The starting design is an 86-residue helical minibinder that rests its fourth helix against a sulfurtransferase from Pseudomonadota.

Target: MPGKSENDQGPAIIGDRPDNYAGDVTPEEAWRVLSTRPDAVLVDVRTRAEWSFVGVPDLSDVGKEPVLMEWQQFPTMAQNAGFAADLAAMLGTARREAPVFFLCRSGARSKAAAIAMSQSGFSNCFNIEGGFEGDLDAARHRGGRNGWKAANLPWVQS

Starting design: PSLSEEEREEVERLIDEGGEENFKKVYEILINFVKKHKIDADLEEKLKNFYKKFKKNPKDPEMLAEAFEFFMWALMLVDSEVFPLH

This is the structural model for those sequences.
């Protein structure tokens, strides 16, 4: 029975495993692992403006807080040249094999961040498919198609 | 679609100078552009809601600081061909 014990140790990914990061996961799968693995971390790589004006994931029900670190720095939007080194220092060597889930608006910045951290020796860097807000729907709204909000996962706005 | 260079420079100047009158002009430019080009319905709603909040206390130093941050963020979403956020 392949489903009982097979791959229970790792997050379930969408599609085939890529060569350069650990893969994409649904927001629900990221939540499951964050809820069950004490060493699992969520890294929100959006801008501080997005944290302020859109909201942030609320991990308090699982005893955690998201790591907030901009991939591109508001307001210049310049690449955060120190991203990999600063995140590696924050996570520490103990988390080099821990599940780390990267989140941005809809998945592009967070995929780049997962690849960058994989190149820095972190072996379980996942991208959260659809990000926080997800893709626009036919009515030009976000939060109804995919992403953290569409999954009805906890979030707050300050 | 994106703002013209002239429009972007004017909006940036108005945000940098700040104040009630200048932020009103910024709101009017951005909301009209967002409506005309159907950029993002959520951004349109956020612009309207923020400006309503701003008008309640438009001279409050904390509100003025928040308006700078908000309108810089909104400008970046409007001009997404230069600064795509994904």
């Amino acid at each position: 029975m392949p489903g009982k014990s097979e791959n229970d140790q790792g997050p379930a990914i969408i599609g085939d495993r890529p060569d350069n990061y650990a893969g994409d996961v649904t927001p629900e799968e990221a939540w499951r692992v964050l809820s069950t693995r004490p060493d699992a971390v969520l890294v929100d790589v959006r801008t501080r403006a997005e944290w302020s004006f859109v909201g942030v994931p609320d991990l308090s029900d699982v005893g955690k807080e998201p790591v907030l670190m901009e991939w591109q720095q508001f307001p210049t939007m310049a690449q955060n040249a120190g991203f990999a080194a600063d995140l590696a220092a924050m996570l520490g060597t103990a988390r080099r094999e821990a599940p780390v889930f990267f989140l941005c608006r809809s998945g592009a910045r967070s995929k780049a961040a997962a690849i960058a951290m994989s190149q820095s020796g972190f072996s379980n860097c996942f991208n959260i498919e659809g990000g926080f807000e997800g893709d626009l729907d036919a009515a030009r709204h976000r939060g109804g198609r995919n992403g953290w909000k569409a999954a009805n996962l906890p979030w707050v706005q300050s | 679609p994106s703002l013209s260079e002239e429009e972007r420079e004017e909006v940036e100047r108005l945000i940098d100078e700040g104040g009630e009158e200048n932020f009103k002009k910024v709101y009017e430019i951005l909301i009209n552009f967002v409506k005309k080009h159907k950029i993002d319905a959520d951004l349109e709603e956020k612009l309207k809601n923020f400006y309503k909040k701003f008008k309640k206390n438009p001279k409050d130093p904390e509100m003025l600081a928040e308006a700078f941050e908000f309108f810089m963020w909104a400008l970046m979403l409007v001009d997404s061909e230069v600064f795509p956020l994904h």

The binder's helix 4 covers a largely hydrophobic patch formed by target A49, F53, V54, F74 and M77. Its third helix and the preceding loop meet target R140 to R142, while its tail makes backbone hydrogen bonds with target S106 to A108. All structures and binding effects here are computed, not measured, and may be mistaken. Each step makes one or more replacements in the parent, the best binder design so far.

## Step 1: P84G

Q: Where does P84G belong: stronger binder, weaker binder, or no change?

A: No change is predicted. In the binder's tail, P84 has no lasting target contact, and glycine only grazes target Q72. Binder H86 loses its backbone hydrogen bonds to target G107 and A108 at no evident cost. The parent stays.

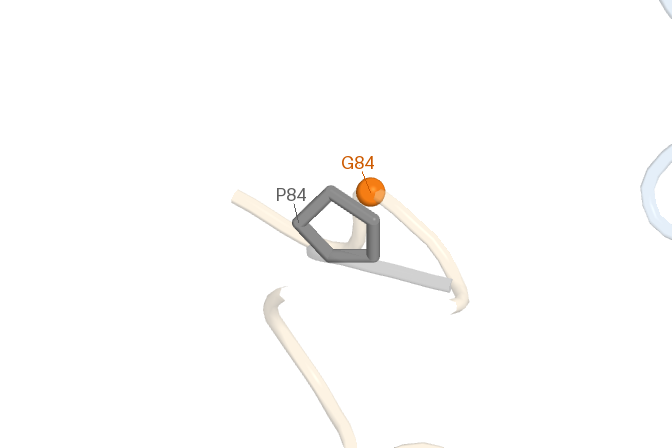
P84G, with no target residue near enough to draw; close-ups show the old side chain in gray, the new in orange and target residues in blue. Throughout, dashed lines are the polar contacts of just the one model drawn; the text counts only contacts that most of the models share.

## Step 2: M76H

Q: How would M76H change the interaction with the target?

A: It is predicted to strengthen it. On helix 4, methionine lies against target F74 and M77. Histidine keeps both contacts, reaches target P75 and hydrogen-bonds to its backbone. A ring that can both pack and donate a hydrogen bond seems to suit this loop. M76H is carried forward.

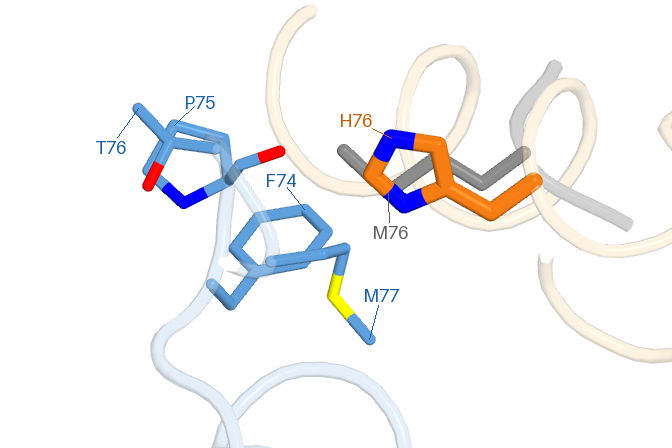
M76H beside target F74, P75, T76 and M77.

## Step 3: D40N, F68V, F70D and L77V

Q: Is the variant with D40N, F68V, F70D and L77V worse at binding than the parent?

A: Yes, it is predicted to be far worse, with no reliable placement on the target. In the parent, loop residue D40 forms salt bridges with target R105 and R142. On helix 4, F68 meets target P75, F70 meets target F53, and L77 brushes target R105. Neutralizing D40 and putting a charge against an aromatic ring are plausible causes, but no replacement is isolated. None is kept.

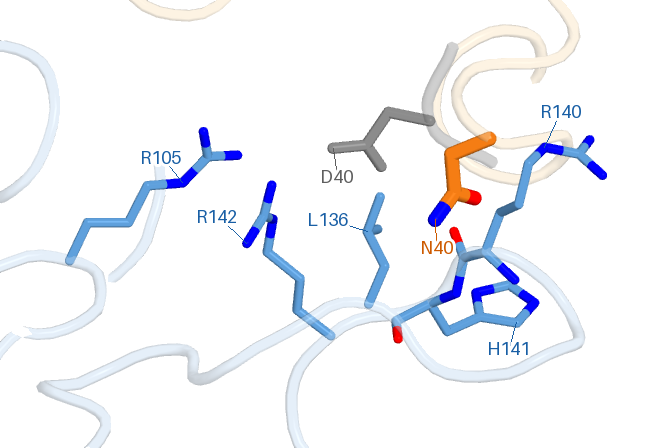
D40N, laid onto the parent's pose, with target R105, R140, H141 and R142.

## Step 4: E69A, M72Y, W73F and P84G

Q: What do E69A, M72Y, W73F and P84G together do to binding?

A: They greatly strengthen predicted binding. On helix 4, A69 gives up glutamate's salt bridge with target R48 but still touches target F53 and F74. Binder Y72 keeps methionine's contact with target F74 and adds P75. Binder F73 retains tryptophan's contacts with target A49, F53 and V54, exchanging F74 for E50.

In the tail, G84 skims target Q72 and R109, while binder F83 and H86 gain backbone hydrogen bonds to target Q72 and R105, respectively. The rings may fit the patch better, though the credit belongs to the group. All four enter the parent.

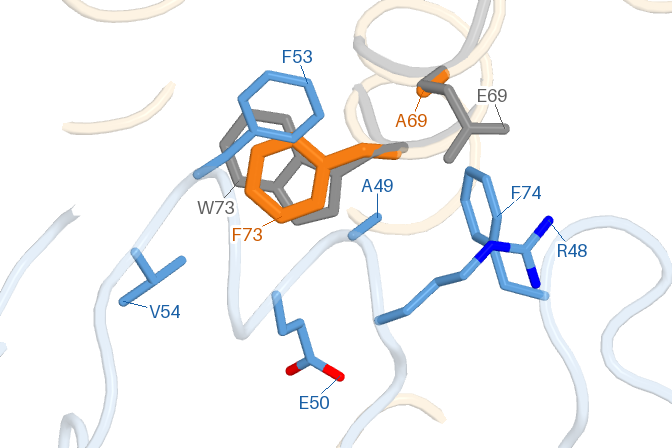
W73F and E69A among target R48, A49, E50, F53, V54 and F74.

## Step 5: E12Y

Q: Does the E12Y variant bind less or more avidly than the parent?

A: Less avidly, according to the prediction. Position 12 is on the binder's first helix, where neither side chain stays in contact with the target. Binder F68 loses its contact with target P75, but the contacts do not explain this indirect effect. E12 stays.

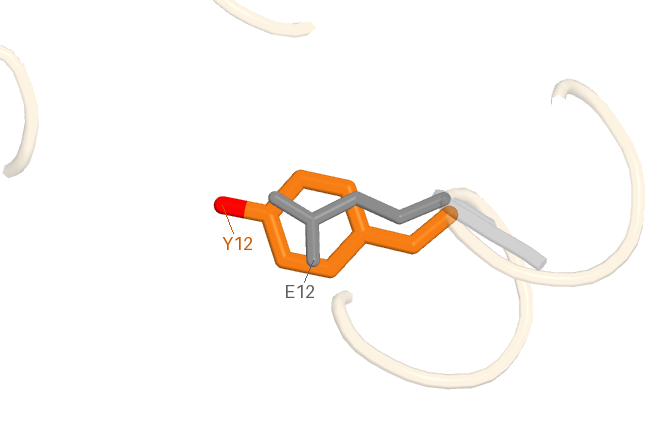
E12Y, with no target residue close enough to show.

## Step 6: L77T

Q: What is the predicted binding consequence of L77T?

A: Improvement. Leucine and threonine both make only glancing contact from helix 4 with target R105, while binder H86 gains packing against target A108. A smaller, polar side chain may suit the arginine's surroundings or leave the tail room to settle. L77T is carried forward.

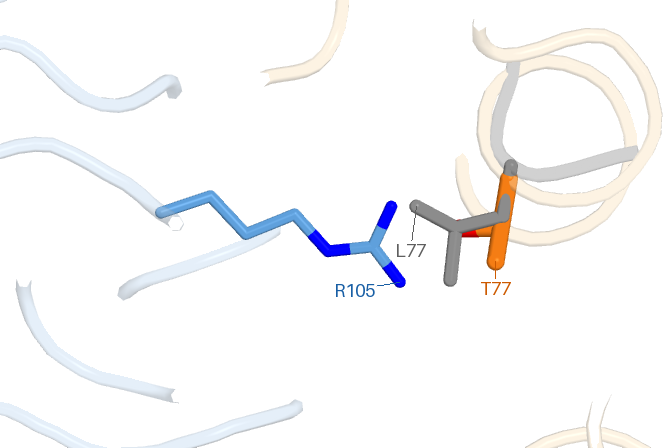
L77T near target R105.

## Step 7: F73I

Q: Which bin does F73I fall into: stronger binder, weaker binder, or no change?

A: A much weaker binder is predicted, and no dependable bound arrangement emerges. The parent's F73 sits among target A49, E50, F53 and V54. Isoleucine is also hydrophobic, but its shorter, branched side chain probably cannot cover the same surface as a flat ring. F73 stays.

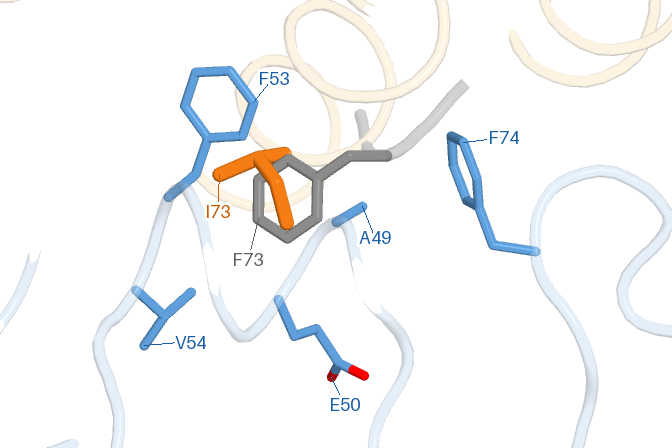
F73I with target A49, E50, F53, V54 and F74.

## Step 8: K38G

Q: How would K38G alter the interaction?

A: It likely wouldn't change the predicted binding. This binder loop residue hydrogen-bonds to target R140 through its backbone, which glycine can also do. Lysine's packing against that arginine disappears and seems dispensable. The parent keeps K38.

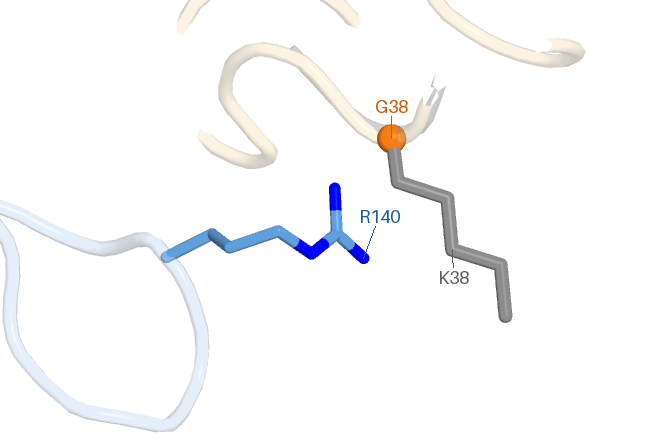
K38G next to target R140.

## Step 9: I39M, A69S, Y72Q and F73I

Q: Is the variant with I39M, A69S, Y72Q and F73I a worse binder than the parent?

A: Yes, far worse by prediction, and its position on the target becomes uncertain. The parent's loop residue I39 only brushes target L136 and R140, but its A69, Y72 and F73 cover the patch around target F53, F74 and P75. The variant removes aromatic rings and adds polar groups there. F73I alone produces a similar loss in step 7, so the other replacements cannot be judged. None is kept.

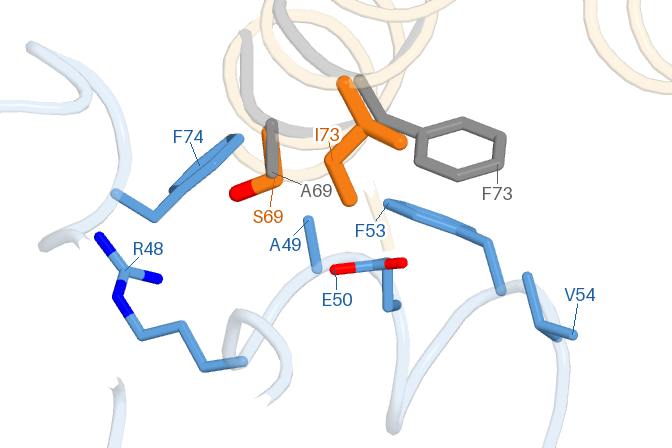
F73I and A69S, laid onto the parent's pose, with target R48, A49, E50, F53, V54 and F74.

## Step 10: H76M

Q: What does H76M do to binding?

A: It sharply weakens predicted binding. The restored methionine still lies against target F74 and M77, but loses both the packing and the hydrogen bond with target P75. This reversal of step 2 supports the idea that engaging that proline matters, even with the neighboring binder residues changed. H76 stays.

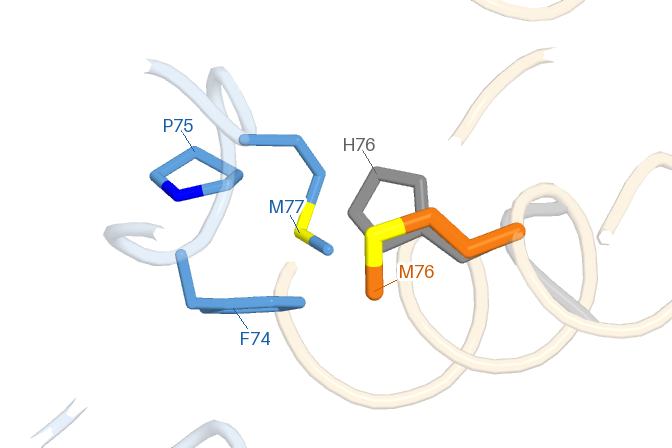
H76M beside target F74, P75 and M77.

## Step 11: D42Q

Q: Would you expect the D42Q variant to bind less or more avidly than the parent?

A: Much less avidly, as modelled. On helix 3, D42 rests against target H141 and hydrogen-bonds to it and to the backbone of target R142. Glutamine keeps the packing and the backbone bond but loses the bond to H141, and binder K38 stops packing against target R140. Aspartate's short reach and negative charge probably suit this arginine-rich loop. D42 stays.

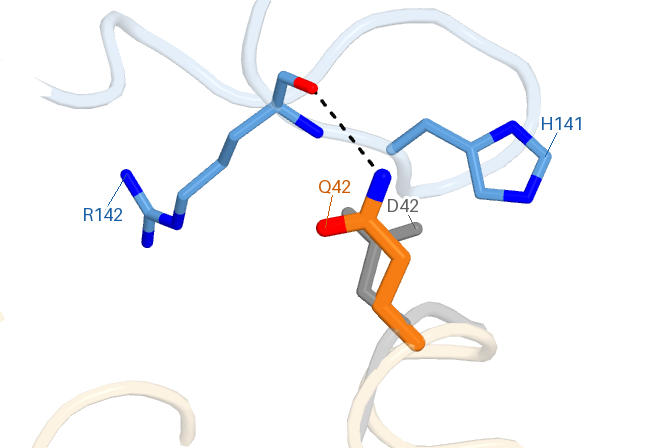
D42Q with target H141 and R142.

## Step 12: F73L

Q: What verdict describes the predicted effect of F73L on binding?

A: Decline, and a large one. The variant finds no convincing fit, whereas the parent's ring nestles against target A49, E50, F53 and V54. Leucine favors helices more than isoleucine does, so their shared result points toward the missing ring as the cause. F73 stays.

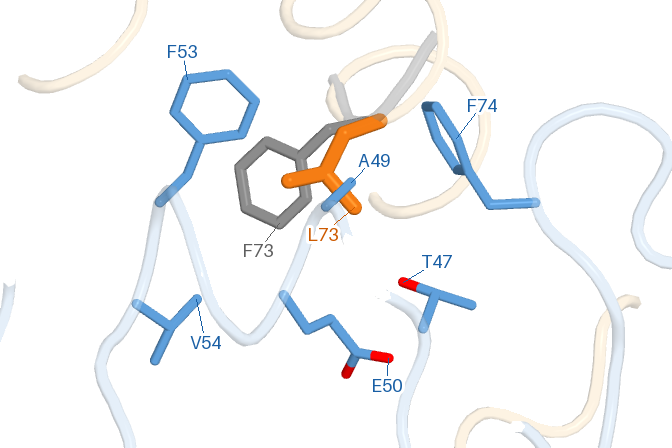
F73L, laid onto the parent's pose, with target A49, E50, F53, V54 and F74.

## Step 13: A69D

Q: How would you sort A69D: stronger binder, weaker binder, or no change?

A: No change is expected. Aspartate keeps alanine's contacts with target F53 and F74 and forms a salt bridge with target R48, as the original glutamate does. The cost of drawing a charge away from water may offset that attraction. A69 stays.

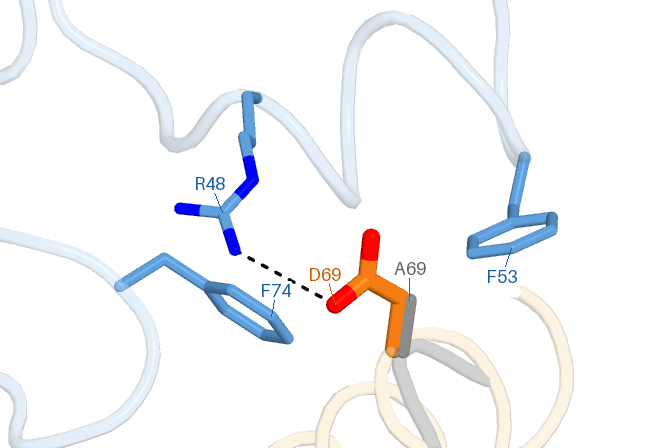
A69D near target R48, F53 and F74.

## Step 14: A69I

Q: How would A69I change the interaction with the target?

A: It likely wouldn't, by the prediction. Isoleucine adds target A49 to the existing contacts with F53 and F74. The site appears to have room for a larger side chain without rewarding it. The parent keeps alanine.

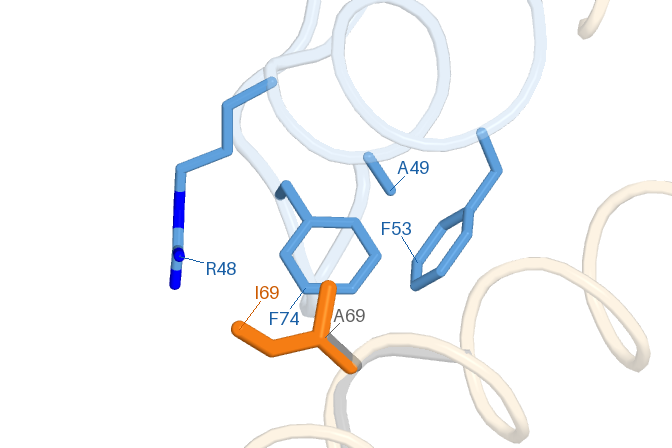
A69I with target R48, A49, F53 and F74.

## Step 15: E66F

Q: Is the E66F variant worse at binding than the parent?

A: Yes, it is predicted to be much worse, and the complex cannot be modelled with confidence. On helix 4, E66 leans against target F53. A rigid ring might crowd that residue where flexible glutamate fits, but the contacts cannot settle the cause. E66 stays.

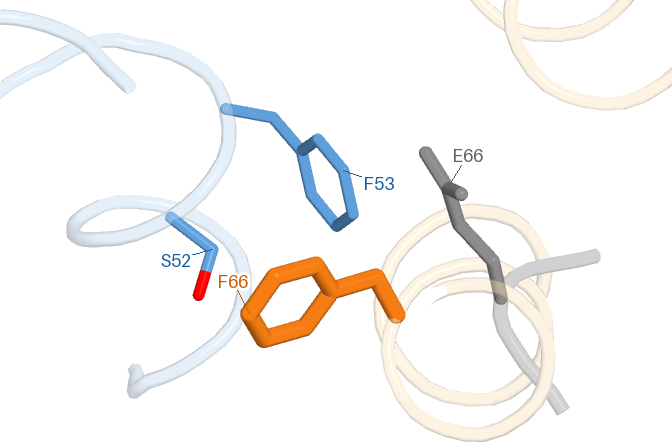
E66F beside target S52 and F53.

## What the predictions favor

The best design carries E69A, M72Y, W73F, M76H, L77T and P84G. It is predicted to bind far better than the starting design, with a confidently modelled interface.

Final design: PSLSEEEREEVERLIDEGGEENFKKVYEILINFVKKHKIDADLEEKLKNFYKKFKKNPKDPEMLAEAFAFFYFALHTVDSEVFGLH

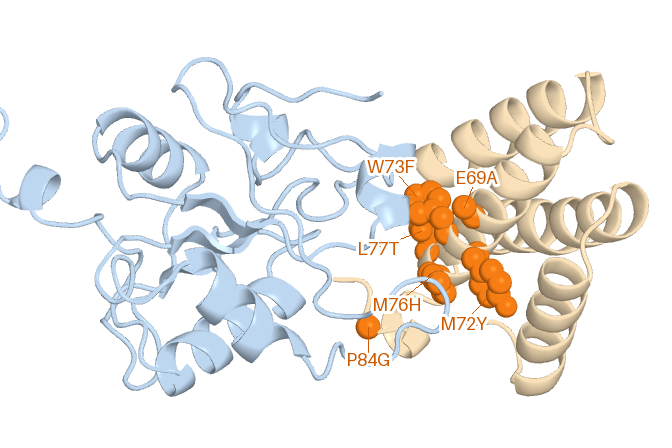
The final complex, with the target in pale blue, the binder in pale orange and side chains that differ from the start as orange spheres.

The predictions favor a helix that lays rings across the target's hydrophobic patch. The clearest preferences are phenylalanine at binder position 73, against target A49, E50, F53 and V54, and histidine at 76, bonded to the backbone of target P75. Binder F68, F70 and Y72 complete this face, though none is tested alone.

Around the patch, they favor aspartate at binder position 42 for target H141, and threonine over leucine at binder position 77. Binder D40 pairs with target R105 and R142, and the tail adds backbone bonds to target Q72, R105 and S106. Binder positions 38, 69 and 84 tolerate the replacements tried.

The predictions argue against aliphatic side chains at binder position 73, methionine at 76, glutamine at 42, phenylalanine at 66 and, less strongly, tyrosine at 12. On this target, they favor matching shape and well-placed hydrogen bonds over hydrophobicity alone.